# Designing a minibinder against an Actinomycetes capsid protein

Target capsid protein: MSRPTQIERMISKGQMVPLLFTQDQVAASQTDVQLEIMNMVFSAGTSDATFDYPANDAYVMPFEGEIIAISAHLTAAATAGQLDIGPTIGGTEKTDLALAITTETAKSATVLRGTIPFAKDDKIGAEITTNSSWDGTSSDLAVTVWVILALEGI

Starting binder: HYSKEEVNETIQQMKIIIKMILSILEERKQTKDEEEKRELQEKLEKLMEVLEELFEKLQQMAEENPDDEKLQKVAQKFQQIIQELKQEIQQ

In silico complex, binder last:
């Protein structure tokens, strides 16, 4: 059995969690628009549950951690214009992980550990901007913001 | 005194922790290494402890606001899920 490297051990002490955001039929001429969070369906034993309560535009972090990646998927490619996507902390965009999409249906970016830290109780969202030339208006967007949550402070 | 913002923040934190627990439960089912299973079990127990602390906070808010029917239903759903998770963690 090989021993993990020091970096692998440091990574294994946190938990990687995907944060999901969506917008259907992505309109042109949007400026710094916050995406809605994707509803979560839970299954534990024999129960499935969804929760209905207001305010669905940000996840609230139960632990400190950091944002390490963003990925985006569109159901159909645009042929003109540009869609810009970025994660937010407390409504402020973190440009280190900005995506610019023109004709792709999928795109992603990553950062080195330590680049985008957050504290417990911080609100994490995703925002988009489309220019007036964007023609992907029949396409549905899914964005995943990938975080590592620190479990060592438990 | 509670605010709807504070209730929503507590609910969103609980959702993230439940997602973490479910992911670790699935990983535990697939691992055969006993040391790795022990580490996963420790994570589950720590996460359940935090989840129960948040649930106590949510229950207090629900008790202070008996007329908030959505909050009462949400608290009942969390109670059911937490009991099922406790059983699964011990398997």
């Amino acid at each position: 059995m090989s021993r993990p490297t020091q970096i692998e051990r440091m990574i294994s002490k946190g938990q990687m969690v995907p944060l999901l955001f969506t917008q259907d039929q992505v309109a042109a001429s949007q400026t710094d628009v916050q995406l809605e969070i994707m509803n979560m369906v839970f299954s534990a034993g024999t129960s499935d549950a969804t929760f209905d309560y207001p305010a669905n535009d940000a996840y609230v972090m139960p632990f400190e951690g950091e944002i390490i990646a963003i990925s985006a998927h569109l159901t159909a490619a645009a042929t003109a214009g540009q869609l810009d996507i970025g994660p937010t902390i407390g409504g402020t965009e973190k440009t280190d992980l900005a995506l610019a999409i023109t004709t792709e249906t999928a795109k992603s970016a990553t950062v080195l550990r330590g680049t985008i830290p957050f504290a417990k109780d911080d609100k994490i969202g995703a925002e988009i901007t489309t220019n007036s030339s964007w023609d992907g208006t029949s396409s549905d967007l899914a964005v995943t913001v990938w975080v590592i949550l620190a479990l060592e402070g438990i | 005194h509670y605010s709807k913002e504070e209730v929503n923040e507590t609910i969103q934190q609980m959702k993230i922790i439940i997602k973490m627990i479910l992911s670790i439960l699935e990983e535990r089912k697939q691992t055969k290494d006993e040391e790795e299973k022990r580490e996963l079990q420790e994570k589950l127990e720590k996460l359940m402890e935090v989840l129960e602390e948040l649930f106590e906070k949510l229950q207090q808010m629900a008790e202070e606001n008996p007329d908030d029917e959505k909050l009462q239903k949400v608290a009942q759903k969390f109670q059911q899920i937490i009991q099922e998770l406790k059983q699964e963690i011990q398997q």

All structures and binding outcomes here are computed predictions, and none has been measured.

## V7E, E9L and L71F

With V7E, E9L and L71F in the binder, predicted affinity falls sharply. In helix 1, Glu7 hydrogen-bonds to target Tyr53 where valine lay against it, and Leu9 keeps target Val60 but loses the salt bridge to target Lys123. Phe71, in helix 3, makes no lasting contact. Binder Asn8 and Asp68 also lose hydrogen bonds, so the cost cannot be assigned to one mutation.

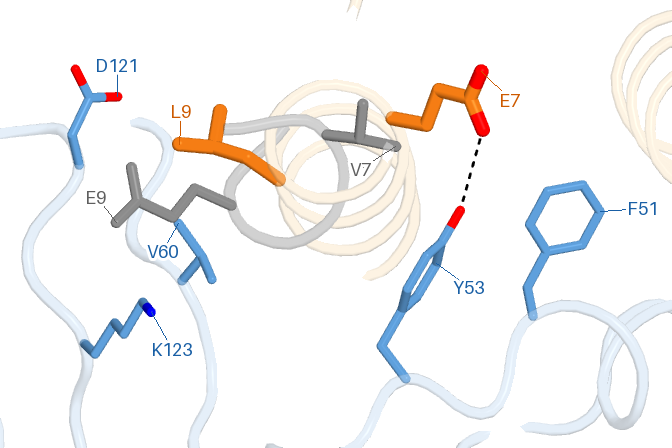
E9L and V7E near target Tyr53, Val60 and Lys123, with old side chains gray, new ones orange and target residues blue. Throughout, dashed lines are the polar contacts of just the one model drawn; only those that persist from model to model count as bonds in the text.

## K15V, F78L and E88H

Against the working design, still the starting sequence, the K15V, F78L and E88H variant is probably the weaker binder. Val15 in helix 1 retains target Met40 and Phe42 but no longer reaches Phe51. In helix 3, Leu78 meets that ring with a smaller side chain, while His88 picks up target Gly45. Thinner coverage of target Phe51 may explain the loss.

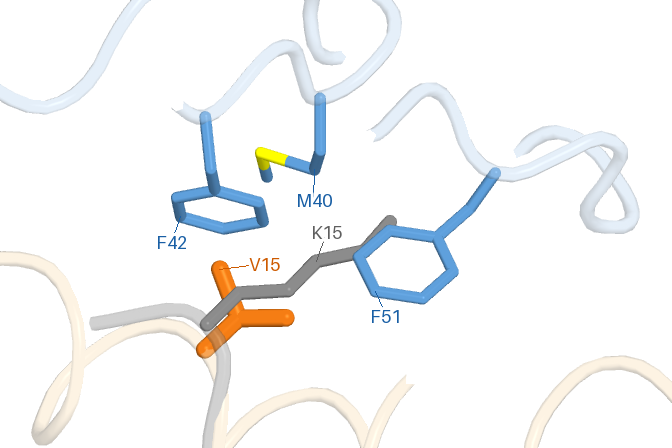
K15V beside target Met40, Phe42 and Phe51.

## L47I, F78S and E84W

The predicted affinity of the L47I, F78S and E84W variant is compromised. Ile47 in helix 2 loses leucine's contact with target Phe63, and Ser78 offers target Phe51 little nonpolar surface. Trp84 in helix 3 settles against target Ala44, but this apparently cannot offset the poorer packing on two aromatic rings.

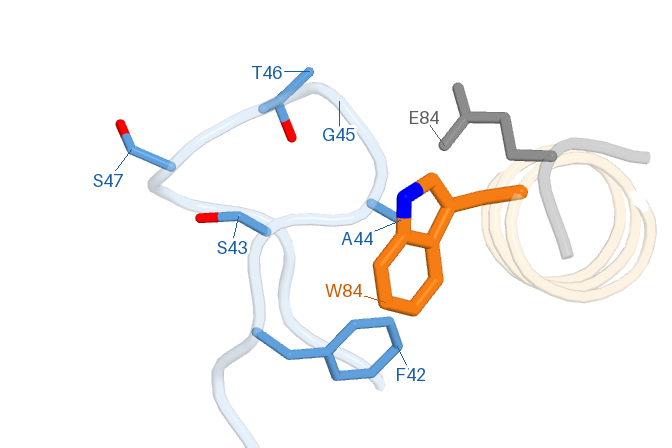
E84W beside the target stretch from Phe42 to Ser47.

## Q12Y, F78V and E88T

Q12Y, F78V and E88T together severely impair modelled binding. Tyr12 in helix 1 leaves target Val60 for Ile37 and Asn56, Val78 still touches target Phe51, and Thr88 has no stable partner. Binder Lys15 and Val50 lose target Phe42 and Phe63, respectively. Shrinking binder Phe78 is a recurring suspect, though always accompanied by other mutations.

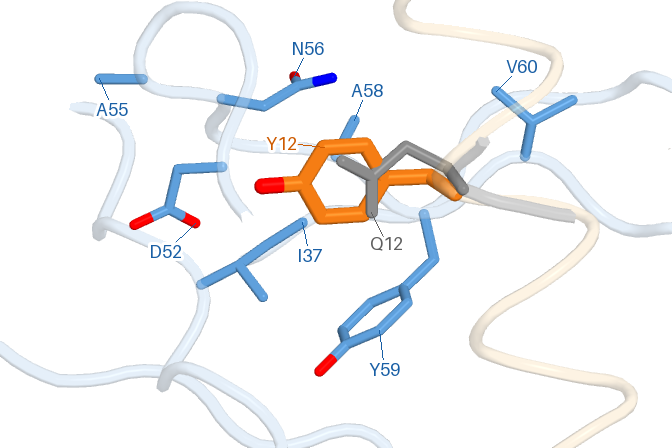
Q12Y among target Ile37, Asn56 and Val60.

## I81F

For the I81F variant, the computed result is a gain in binding. Ile81 in helix 3 touches only target Phe51, whereas phenylalanine also reaches Phe42, Ser43, Ala44 and Ser47. Binder Ile18 now meets target Phe51 too. The larger ring probably fills space beside the two target phenylalanines and buries more nonpolar surface. This variant becomes the working design.

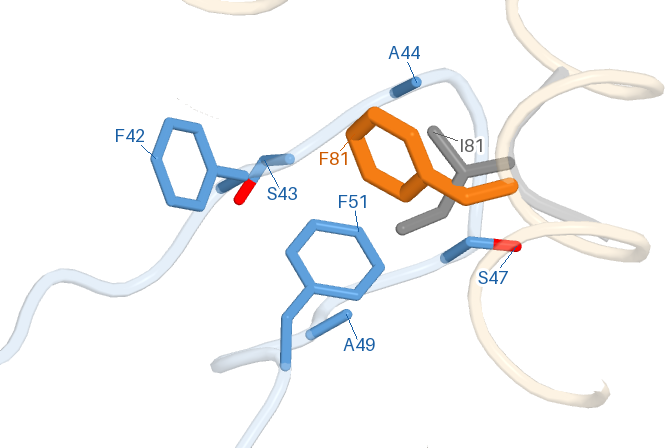
I81F among target Phe42, Ser43, Ala44, Ser47 and Phe51.

## K77M

Where K77M is made, predicted affinity is preserved. Methionine in helix 3 keeps lysine's contact with target Phe51 and adds Ala49. Both have long nonpolar stems, which may matter more here than charge. The working design keeps Lys77.

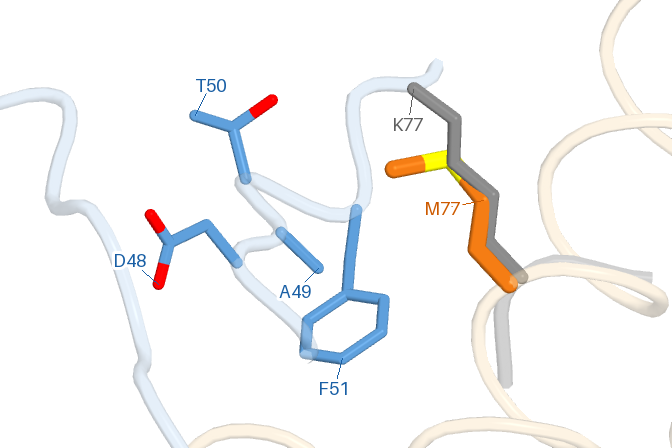
K77M beside target Ala49 and Phe51.

## E88K

The E88K variant probably binds as well as the working design. Lysine still rests on target Ala44 but gives up glutamate's hydrogen bond to the Gly45 backbone, while binder Glu84 gains hydrogen bonds to target Ser47. This end of helix 3 seems to tolerate either charge. Glu88 stays.

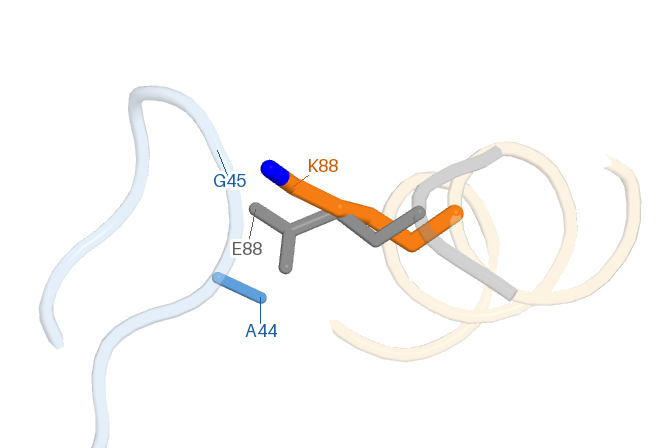
E88K beside target Ala44 and Gly45.

## E42G, L47E and E84M

With E42G, L47E and E84M, expected affinity is reduced. Glu47 leaves target Phe63 for Leu151, bringing a charge to a nonpolar patch, and Gly42, which only grazes the target, may loosen helix 2. Met84 keeps target Ala44 and adds Ser47. As with L47I, a loss coincides with position 47 leaving target Phe63, but neither variant isolates that change.

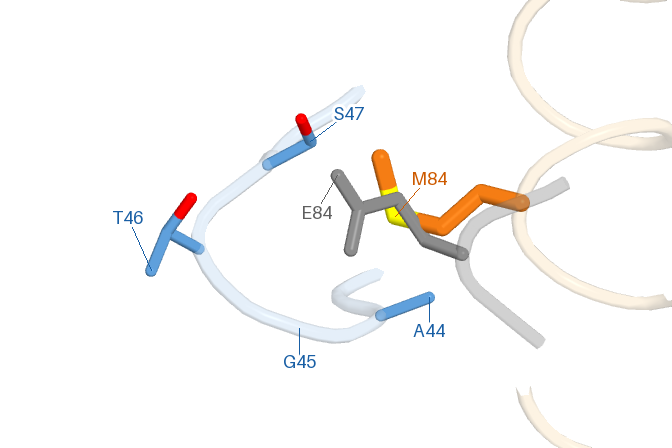
E84M beside target Ala44 and Ser47.

## I17V

I17V does not move predicted binding. Valine is one carbon smaller but still sits against target Pro62, so this helix 1 position seems not to need the extra bulk. Ile17 is retained.

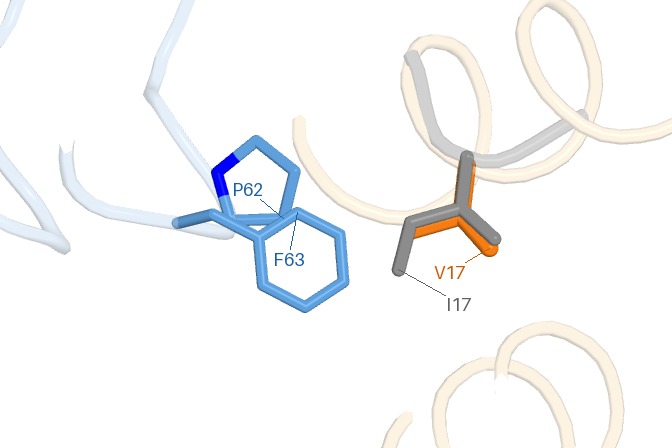
I17V beside target Pro62 and Phe63.

## N8Q, Q12L and L71A

Modelled binding for the N8Q, Q12L and L71A variant is on a par with the working design. Gln8 in helix 1 lies against target Tyr53, which asparagine only brushes, and Ala71 stays as marginal as leucine. Leu12 trades target Val60 for Ile37 and Asn56. Tyr12 makes the same trade, so that shift alone is unlikely to explain its variant's large loss. None of the three is kept.

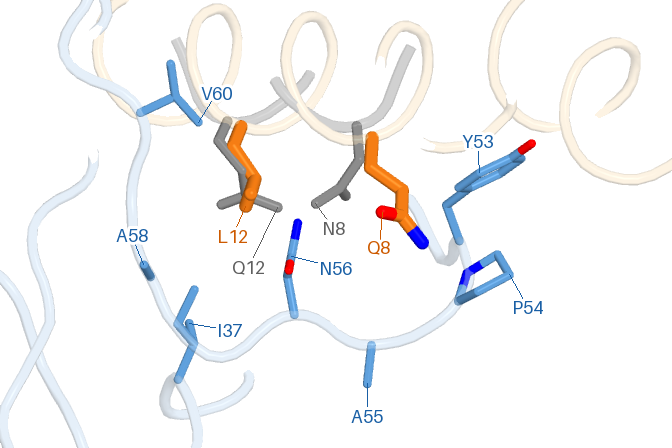
Q12L and N8Q near target Ile37, Tyr53, Asn56 and Val60.

## E84R

With E84R, computed affinity holds steady. Arginine keeps target Ala44, adds a hydrogen bond to its backbone and reaches Ser47. Meanwhile, binder Leu85 loses target Ala44 and binder Glu88 loses its bond to target Gly45, so gains and losses may cancel. Glu84 remains.

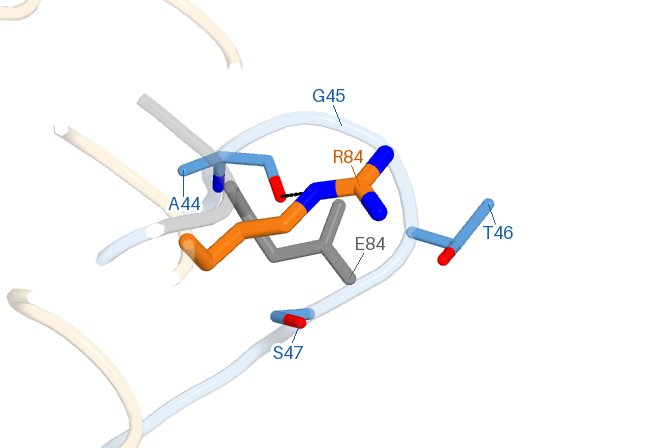
E84R beside target Ala44 and Ser47.

## E27M, E36D and K43L

Compared with the working design, the E27M, E36D and K43L variant is probably the stronger binder. Met27 in helix 1 and Asp36 in helix 2 reach target Met10 and Ile7, respectively, where neither glutamate had a steady partner. Leu43 in helix 2 lies on target Leu151, whereas lysine touches Met10. Binder Leu47 also gains target Ile154.

Replacing two charges with nonpolar side chains plausibly suits this hydrophobic region, even though binder Glu39 now approaches the like-charged target Glu8. The individual contributions are unresolved, and all three mutations join I81F in the working design.

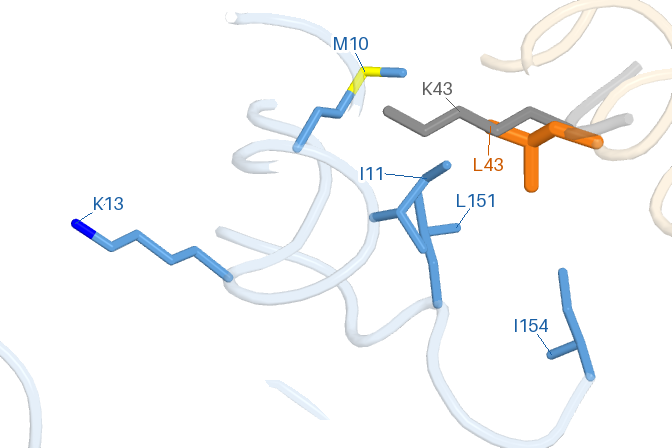
K43L near target Met10, Ile11, Leu151 and Ile154.

## I16Y, M20Q and L43Y

Predicted affinity for the I16Y, M20Q and L43Y variant is badly compromised. It cannot be placed reliably on the target, so its contacts are unknown. In the working design, Ile16 in helix 1 sits against target Tyr59, Met61 and Pro62, Met20 against target Gln15, Phe63 and Leu149, and Leu43 against target Leu151. The tyrosines may crowd these sites, and glutamine may be too polar for its surroundings.

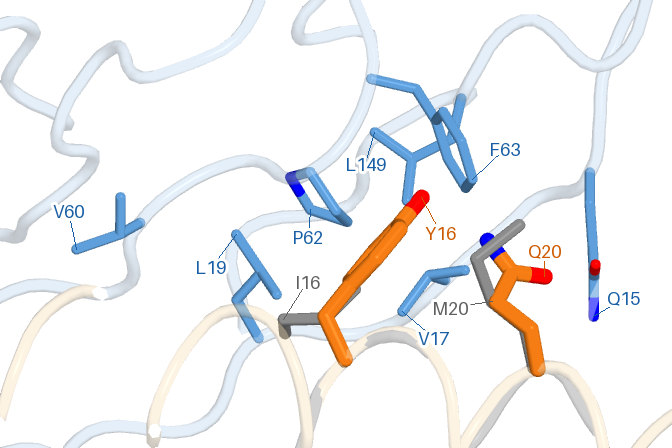
I16Y and M20Q laid onto the earlier design's pose, near target Gln15, Pro62, Phe63 and Leu149.

## V7A, L40I and K46Q

V7A, L40I and K46Q leave expected binding where it is. Each position keeps its target partner: Ala7 has Tyr53, and in helix 2, Ile40 has Ile7 and Gln46 has Ile154. Retaining these contacts may be enough despite the changes in size, shape and charge. The working design is unchanged.

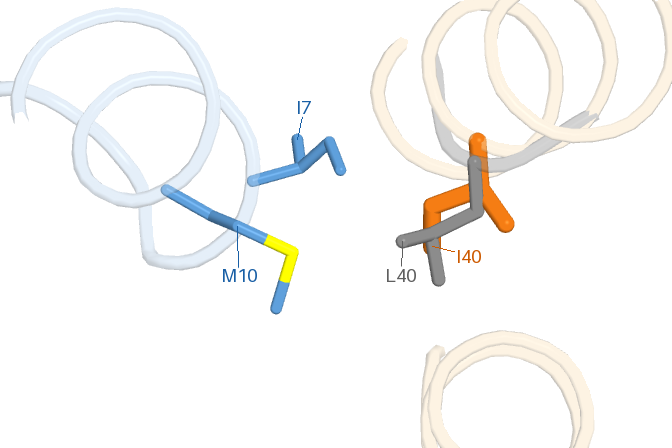
L40I beside target Ile7 and Met10.

## Q13K

The Q13K variant shows parity with the working design in predicted binding. Gln13 in helix 1 hydrogen-bonds to target Asp121 and the Met61 backbone. Lysine replaces these bonds with a salt bridge to target Asp121 while staying against Val60 and Pro62, apparently an even exchange. Gln13 stays.

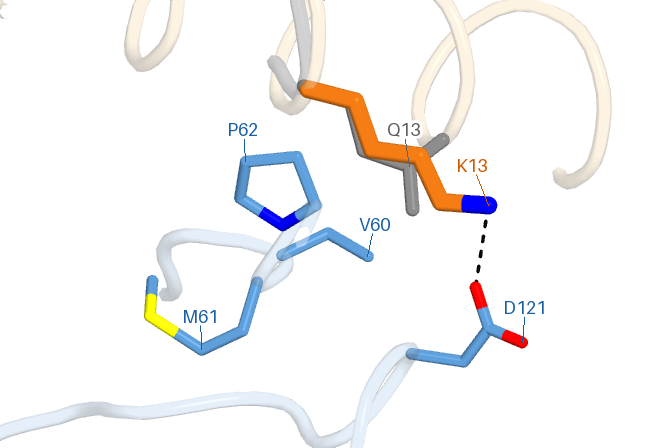
Q13K among target Val60, Met61, Pro62 and Asp121.

## E9N, L22Q and K70Q

Where E9N, L22Q and K70Q are made, modelled affinity is maintained. Asn9 loses the salt bridge to target Lys123, suggesting that losing it is not enough to explain the drop with the E9L variant. Gln22 in helix 1 swaps target Phe42 for a hydrogen bond to the Ser43 backbone. Gln70 in helix 3 keeps target Tyr53 and bonds to the Asp52 backbone. The new bonds may compensate for the losses, and these mutations are not carried forward.

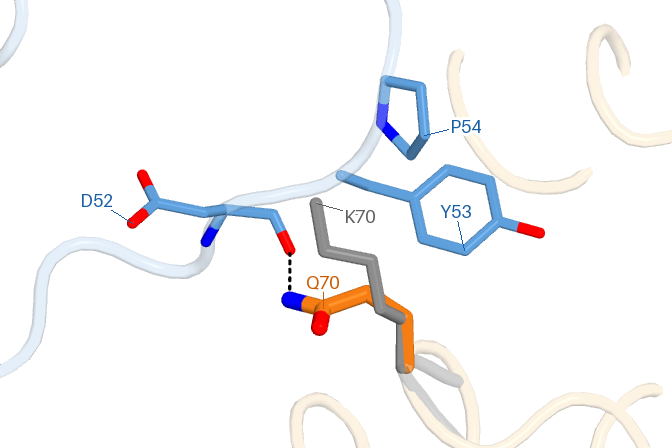
K70Q beside target Asp52 and Tyr53.

## The resulting design

The best design carries E27M, E36D, K43L and I81F. It has a confidently modelled interface and is predicted to bind far better than the start.

Final binder: HYSKEEVNETIQQMKIIIKMILSILEMRKQTKDEEDKRELQELLEKLMEVLEELFEKLQQMAEENPDDEKLQKVAQKFQQFIQELKQEIQQ

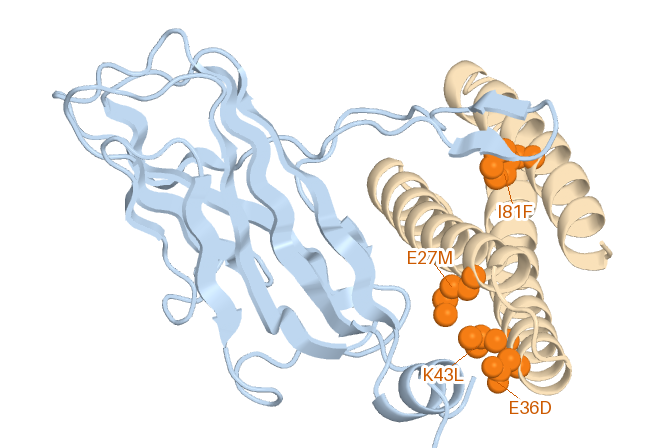
The final complex, with the target pale blue, the binder pale orange and side chains that differ from the start as orange spheres.

## What this target wants from a binder

The predictions favor broad nonpolar coverage of target Phe42 and Phe51. An aromatic ring at binder position 81 has the clearest support. Phe78 and the long Lys15 also look worth keeping, although their replacements appear only in combinations.

Around target Pro62, Phe63 and Leu151, the models favor nonpolar, nonaromatic binder residues: Ile16, isoleucine or valine at 17, Met20, Leu43 and Leu47. Met27 and Asp36 extend the interface to target Met10 and Ile7, with their benefit shown only alongside Leu43.

Polar contacts appear more interchangeable. Binder position 13 accepts glutamine or lysine opposite target Asp121, and positions 84 and 88 accept either charge, without a predicted gain. The predictions argue against combinations that shrink Phe78, pull position 47 off target Phe63, put bulky or polar residues at 16, 20 and 43, or pair Glu7 with Leu9 and Phe71.